The target was the competence protein ComFB from Bacillales.

Target sequence: MEEVVLINHVVKVDREKNINLYKALPKVSEKSHCGCEDCQNYANRIVQASSEVLAFFQQFGVDPTKEAEVWKAASNLNGYDIYTADYHFVGEIQGTNELDWIQIAEASFGLTNYTGEIENPMIPSTFDKPLIELAVRIKIPHTELQI

Starting minibinder sequence: RPRLEVDQVLKEGNRIVLLARLYNPRGRYRNLTADARLDADGQATARARSRRGGRRRLVEADISIRYDPATGDATVTIHAVRVQ

Co-folded model of the target and the binder:
């Protein structure tokens, strides 16, 4: 496992395992996951996020187009849609179970040690504990007239 | 007792969007959002909701919002919580 220091806490992460787990998963835009219009737009737009945001996902081996429960929390607020997404990855926060939110460019990240049951339908059956839940809240420029 | 923690307050004029977490007594949470219009006194009532149509059950909270323009903070009072 690799170690990442975030907000004065060590986060243990199995980056290579997460890369491999995510390779086997559908994109959130696919019907085998969700396939709704918001999920399709999120999957298309998240790969265009700032380099700092993308690098933050990459340090955990998380493919931001996959796995997550995604929804649009607000439409056209100050020229942005606000998307939220909840991801999971193999890792463990040391010394606490929840970090303060981390603002990186247009995105806010929340990391929490997952304490729920693995049988939760939001979590792929191939994932093993310990898990971290990665909450993402991101501003995406509103694309007008996507009717 | 359920506890709602407001993580972000976003505004456009009198429109206010809250991104929040609703904690149960065991420390687990659900992400909720509210999108409401503040009245002239900086107050609103709203229904904060989890993702509709997801794999997890819908959670709703009826709330009152008081926005403080001096700080940019929002204070929330929970009136009811429903789990579908």
């Amino acid at each position: 496992m690799e170690e990442v220091v975030l907000i004065n806490h060590v986060v243990k992460v199995d980056r290579e395992k997460n890369i491999n787990l995510y390779k086997a998963l559908p994109k959130v835009s696919e019907k085998s996951h969700c396939g709704c219009e918001d999920c399709q737009n999120y999957a298309n737009r998240i790969v265009q996020a700032s380099s700092e945001v993308l690098a933050f996902f990459q340090q955990f081996g998380v493919d931001p187009t996959k796995e997550a429960e995604v929804w649009k929390a607000a439409s056209n607020l100050n020229g942005y849609d606000i998307y939220t997404a909840d991801y999971h990855f193999v890792g463990e926060i040391q010394g606490t179970n929840e970090l303060d939110w981390i603002q990186i460019a247009e995105a806010s990240f929340g990391l929490t040690n997952y304490t729920g049951e693995i049988e939760n339908p939001m979590i792929p059956s191939t994932f093993d504990k310990p898990l971290i839940e990665l909450a993402v809240r991101i501003k995406i420029p509103h694309t007008e007239l996507q009717i | 007792r359920p506890r709602l923690e407001v993580d972000q307050v976003l505004k456009e004029g009198n429109r206010i969007v809250l991104l929040a977490r609703l904690y149960n007594p065991r420390g687990r949470y659900r992400n909720l959002t509210a999108d409401a219009r503040l009245d002239a006194d900086g107050q609103a009532t709203a229904r904060a909701r989890s993702r509709r149509g997801g794999r997890r059950r819908l959670v709703e909270a009826d709330i009152s919002i008081r926005y403080d323009p001096a700080t940019g903070d929002a204070t929330v009072t929970i009136h009811a919580v429903r789990v579908q």

All structures and effects described here were computed, and none was confirmed by experiment.

## Mutant 1: L10V and R51P

The L10V/R51P variant probably bound less strongly than the starting design. Binder L10, in the first strand, had rested against target L77 and I82, whereas the shorter valine reached only L77. Binder loop residue R51 had lain along target E69, V70 and W71 and hydrogen-bonded to the V70 backbone. Proline, which cannot donate that bond, kept only the W71 contact. Hydrogen bonds from binder K11 to target N78 and from binder N31 to target R137 also disappeared, although binder T33 gained one to target W71. Either replacement could have caused the decline.

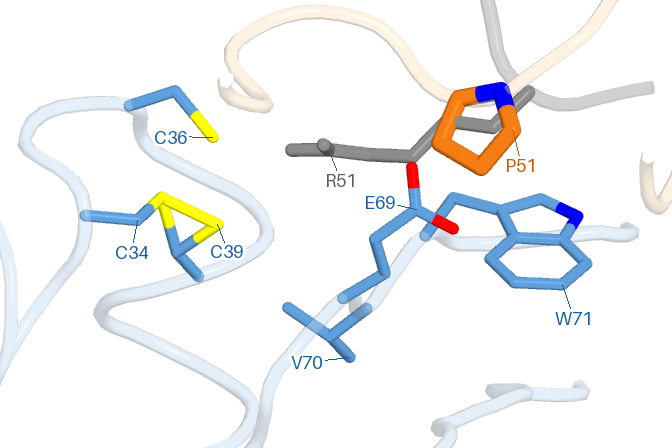
Binder replacement R51P near target E69, V70 and W71, with the old side chain in gray, the new one in orange and target residues in blue. Here and below, any dashes link polar atoms that lie close in one sampled model; the text goes by what most predictions agree on, which may be fewer bonds.

## Mutant 2: E12F and R51V

E12F with R51V was predicted to weaken binding greatly. Binder E12, in the first strand, had contacted target loop residues L77 and N78 and hydrogen-bonded to the N78 backbone. Both replacements thus exchanged a side chain bonded to the target backbone for a hydrophobic one. The mutant could not be placed reliably on the target, leaving its contacts unknown.

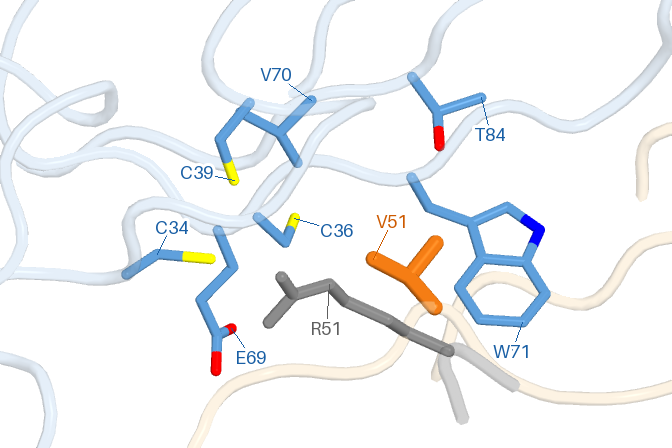
Binder replacement R51V beside target E69, V70 and W71.

## Mutant 3: E12N

With E12N on the binder, predicted affinity fell far below that of the starting design, and no dependable binding arrangement emerged. Asparagine is polar but shorter than glutamate and uncharged, which suggested that polarity alone was insufficient beside target L77 and N78.

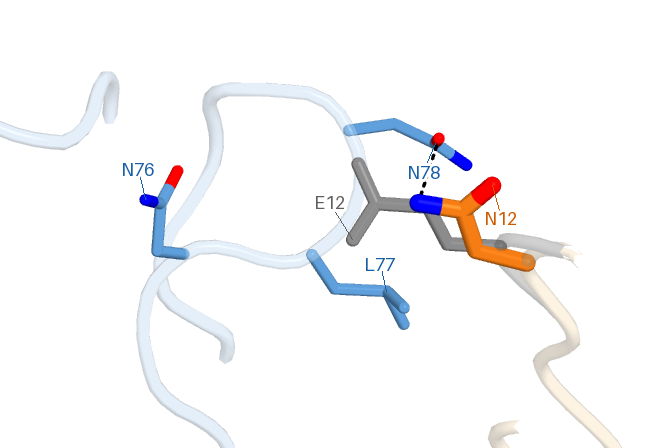
Binder replacement E12N with target N76, L77 and N78.

## Mutant 4: R15F

The R15F variant probably bound much less strongly. Binder R15, in the second strand, had hydrogen-bonded to the backbone of target S75 and N76 while leaning against L77. A phenylalanine side chain cannot donate to backbone carbonyls, a plausible reason why the mutant's position on the target became uncertain.

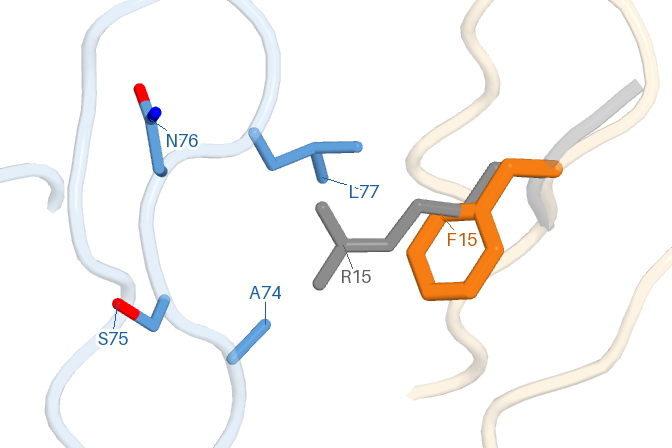
Binder replacement R15F, laid onto the earlier design's pose, near target A74, S75, N76 and L77.

## Mutant 5: D35F

D35F sharply weakened modelled binding. Binder D35, in the third strand, had made no consistent contact with the target, and the mutant had no trustworthy placement. The contacts therefore did not explain the loss.

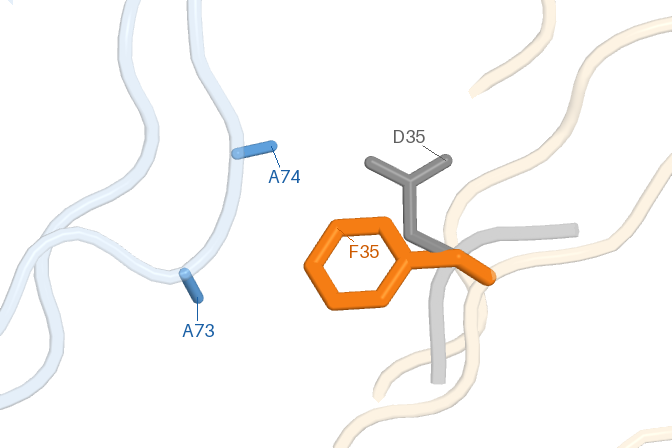
Binder replacement D35F near target A73 and A74.

## Mutant 6: R21K and R56Y

With R21K and R56Y, computed affinity decreased relative to the starting design. Lysine at binder position 21, in the second strand, preserved the salt bridge to target E98 but brought its positive charge close to target R137. At binder loop position 56, tyrosine traded a salt bridge with target E69 for packing against E69 and M122. Charge repulsion, the lost salt bridge or both may have been responsible.

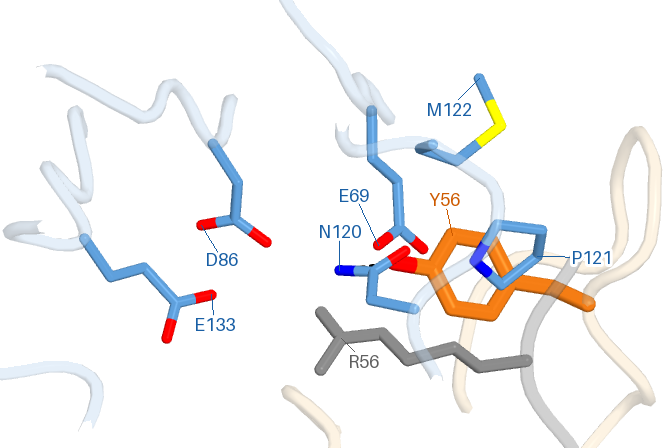
Binder replacement R56Y among target E69, N120, P121 and M122.

## Mutant 7: V17F and R55K

The V17F/R55K variant was expected to bind far less strongly. Binder V17, in the second strand, had fitted against target A74 and L77, and binder loop residue R55 against target P121 and M122. The mutant's binding arrangement was unresolved. Phenylalanine may have been too bulky for the valine's site, although this mutant alone could not separate the two replacements.

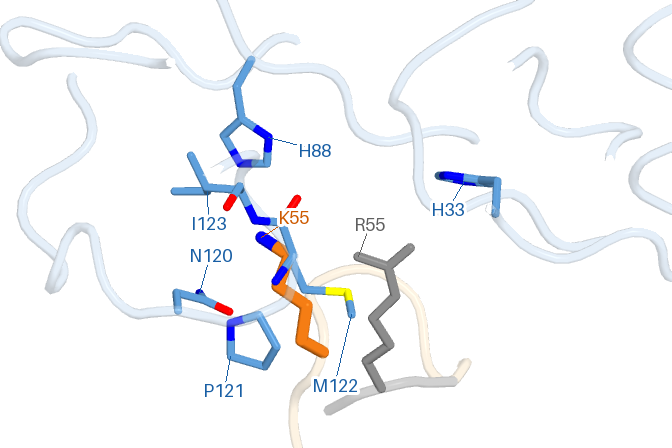
Binder replacement R55K, superimposed on the earlier design's pose, near target P121 and M122.

## Mutant 8: R55K and S64T

R55K with S64T had essentially no effect on predicted binding, and neither replacement was kept. Binder K55 lay against target P121 and M122 as arginine had, while binder position 64, in the fifth strand, made no lasting target contact as serine or threonine. This tolerance of lysine pointed to V17F as the likelier cause of the preceding loss.

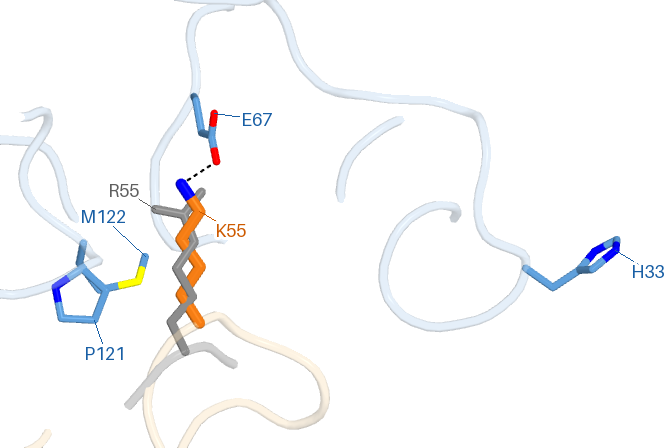
Binder replacement R55K with target H33, E67, P121 and M122.

## Mutant 9: D35V

With D35V on the binder, modelled affinity dropped steeply, and the complex could not be predicted with confidence. Binder D35 had no stable target partner, so the contacts again offered no explanation. Both a small and a large hydrophobic residue had now fared poorly here, suggesting an indirect role for the aspartate's charge or polarity.

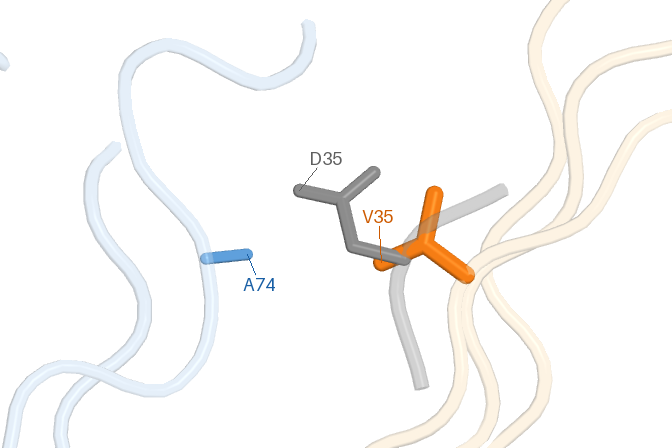
Binder replacement D35V next to target A74.

## Mutant 10: E12Y

The E12Y variant probably bound much less strongly, and no reliable contacts could be assigned to it. Tyrosine can form hydrogen bonds, yet it apparently could not stand in for binder E12 against target L77 and N78. Together with the asparagine and phenylalanine mutants, this implied a preference for glutamate's shape, charge or both.

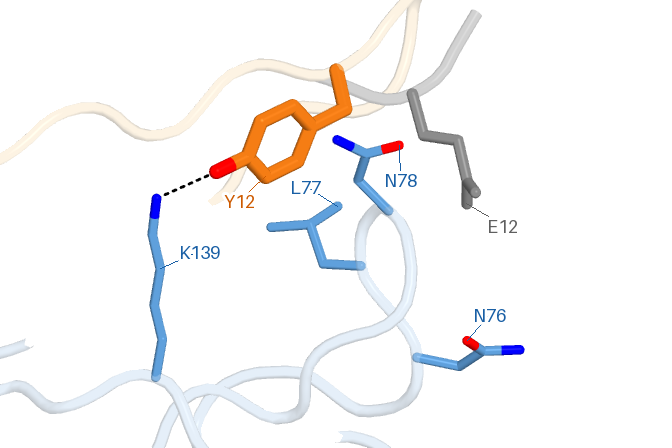
Binder replacement E12Y near target N76, L77, N78 and K139.

## Mutant 11: R21Q

R21Q was predicted to improve binding greatly, and this mutant became the best design so far. Binder R21 had formed a salt bridge with target E98, whereas glutamine settled against target W101. The binder also shifted, bringing its Y29 against target I118 and its R56 against target P121, while its N31 lost contact with target W71. A shorter, neutral side chain may have suited a site near the positive target R137 and allowed a better overall fit.

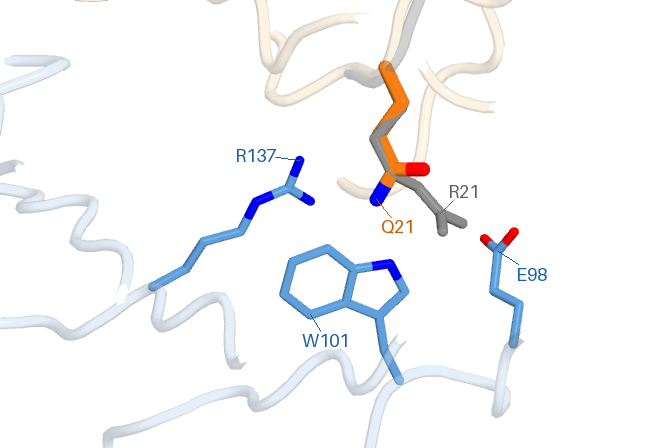
Binder replacement R21Q with target E98, W101 and R137.

## Mutant 12: A20M and Q21R

With A20M and Q21R, predicted affinity fell far below that of the best design so far. The backbone of binder A20, in the second strand, had hydrogen-bonded to target R137, which methionine only grazed. Binder R21 regained its salt bridge to target E98, but the binder shifted and lost the recently acquired contacts with target I118 and P121. Undoing R21Q probably contributed, although the methionine's share was not isolated.

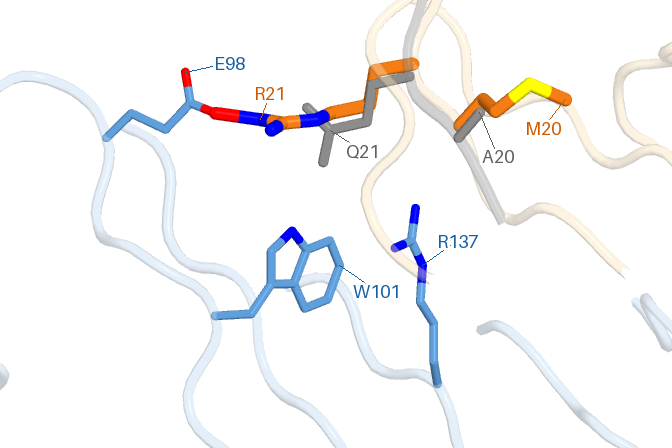
Binder replacements Q21R and A20M near target E98, W101 and R137.

## Mutant 13: Y23R

The Y23R variant probably bound about as strongly as the best design so far and was not carried forward. Binder Y23, in the second strand, had hydrogen-bonded to target E98, and arginine formed a salt bridge with the same residue. Either polar interaction appeared adequate at this target loop.

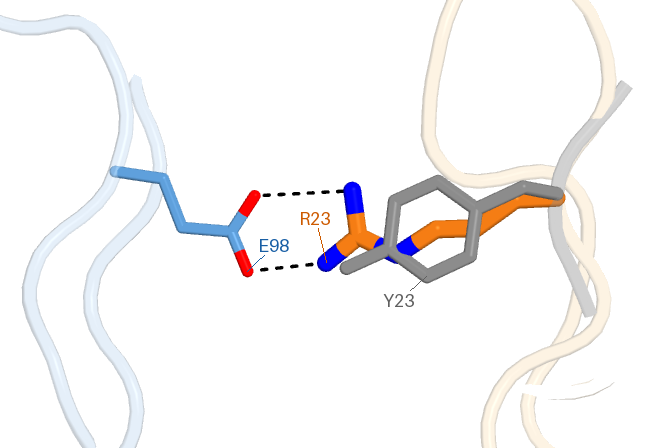
Binder replacement Y23R beside target E98.

## Mutant 14: E5K and N31Y

E5K with N31Y improved computed binding, and both joined R21Q in the best design so far. Binder E5, in the first strand, had lacked a regular target partner, whereas lysine formed a salt bridge with target E98. Binder N31, in the third strand, had only brushed target D86, A135 and R137. The larger tyrosine lay against target W71, D86, W101 and A135, apparently covering this partly aromatic strand surface more fully. Charge pairing and added packing were both plausible contributors, but neither was tested alone.

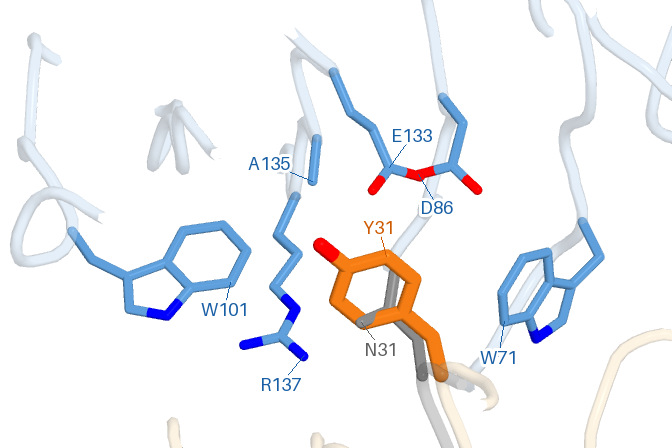
Binder replacement N31Y among target W71, D86, W101 and A135.

## Mutant 15: R55K

With R55K on the binder, expected affinity roughly matched that of the best design so far, and arginine was retained. Binder R55 had hydrogen-bonded to the backbone of target P121 and touched M122. Lysine contacted both without that bond. As in mutant 8, a long, positively charged side chain lying along this loop seemed sufficient.

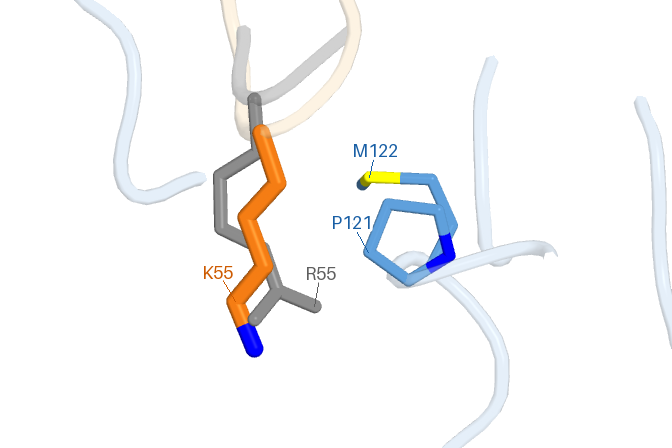
Binder replacement R55K alongside target P121 and M122.

## Mutant 16: R28N and Y31H

The R28N/Y31H variant was predicted to bind much less strongly. Binder R28, in the third strand, had formed a salt bridge with target E133, whereas asparagine scarcely reached target G116. Binder H31 still contacted target W71 and D86 and added a hydrogen bond to D86, but lacked tyrosine's contacts with W101 and A135. Binder Y29 exchanged target I118 for packing and a hydrogen bond with E133, and binder R26 lost its bond to the target E117 backbone. The new bonds apparently did not offset these losses, and the decline could not be assigned to one replacement.

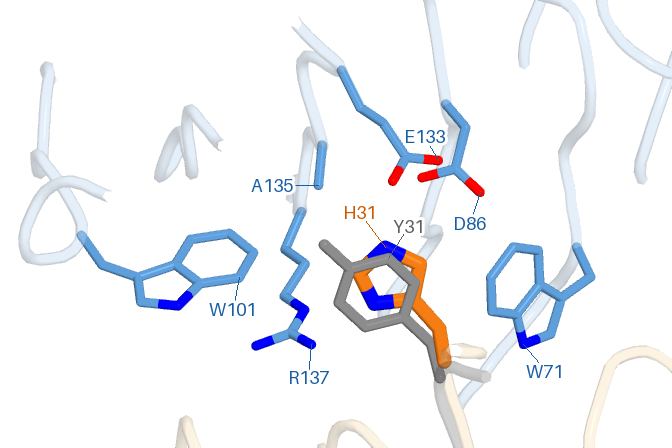
Binder replacement Y31H with target W71, D86, W101 and A135.

## Mutant 17: Q21R

Q21R weakened predicted binding. Binder Q21 had made only glancing contact with target E98, W101 and R137, and arginine restored the E98 salt bridge. Elsewhere, binder R26 lost its contacts with target E117 and I118, binder R28 moved its salt bridge from target E133 to E117, and binder Y29 gained a hydrogen bond to target E133. Glutamine's advantage therefore seemed to lie less in its own contacts than in avoiding a long, positive side chain that disturbed other interactions.

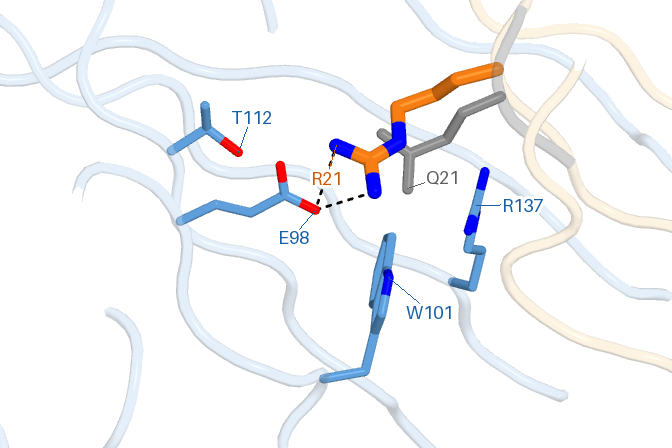
Binder replacement Q21R near target E98, W101, T112 and R137.

## Final design and the target's preferences

The best design overall was mutant 14, which carried E5K, R21Q and N31Y. It was predicted to bind far more strongly than the starting design, and its interface was modelled with confidence.

Final sequence: RPRLKVDQVLKEGNRIVLLAQLYNPRGRYRYLTADARLDADGQATARARSRRGGRRRLVEADISIRYDPATGDATVTIHAVRVQ

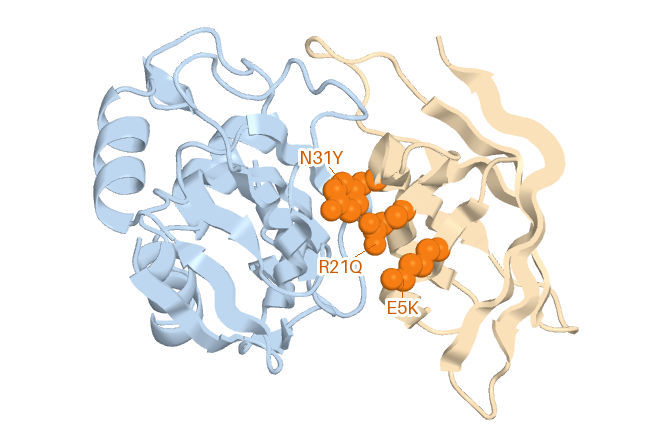
The whole final complex, with the target in pale blue, the binder in pale orange and side chains that differ from the start as orange spheres.

At the target loop spanning S75 to N78, the predictions favored keeping binder E12 and R15, which hydrogen-bonded to the backbone, together with the aliphatic binder residues L10 and V17 around target L77. On the target's strands, the favored design placed a large aromatic residue, binder Y31, against target W71 and W101, and an acidic one, binder D7, against target W101 and R137. Neutral glutamine was preferred over arginine at binder position 21, the only gain traced to a single replacement.

That design also paired the positive binder residues K5, R28 and R56 with target E98, E133 and E69, respectively, and bonded binder R51 to the target V70 backbone, although these positions were changed only in double mutants. Binder position 23 accepted tyrosine or arginine, and position 55 arginine or lysine.

On the binder, the predictions argued against replacing E12 or R15, placing a hydrophobic residue at position 35, restoring positive charge at position 21 and, less certainly, adding bulk at position 17. They favored salt bridges only where the rest of the interface could accommodate them.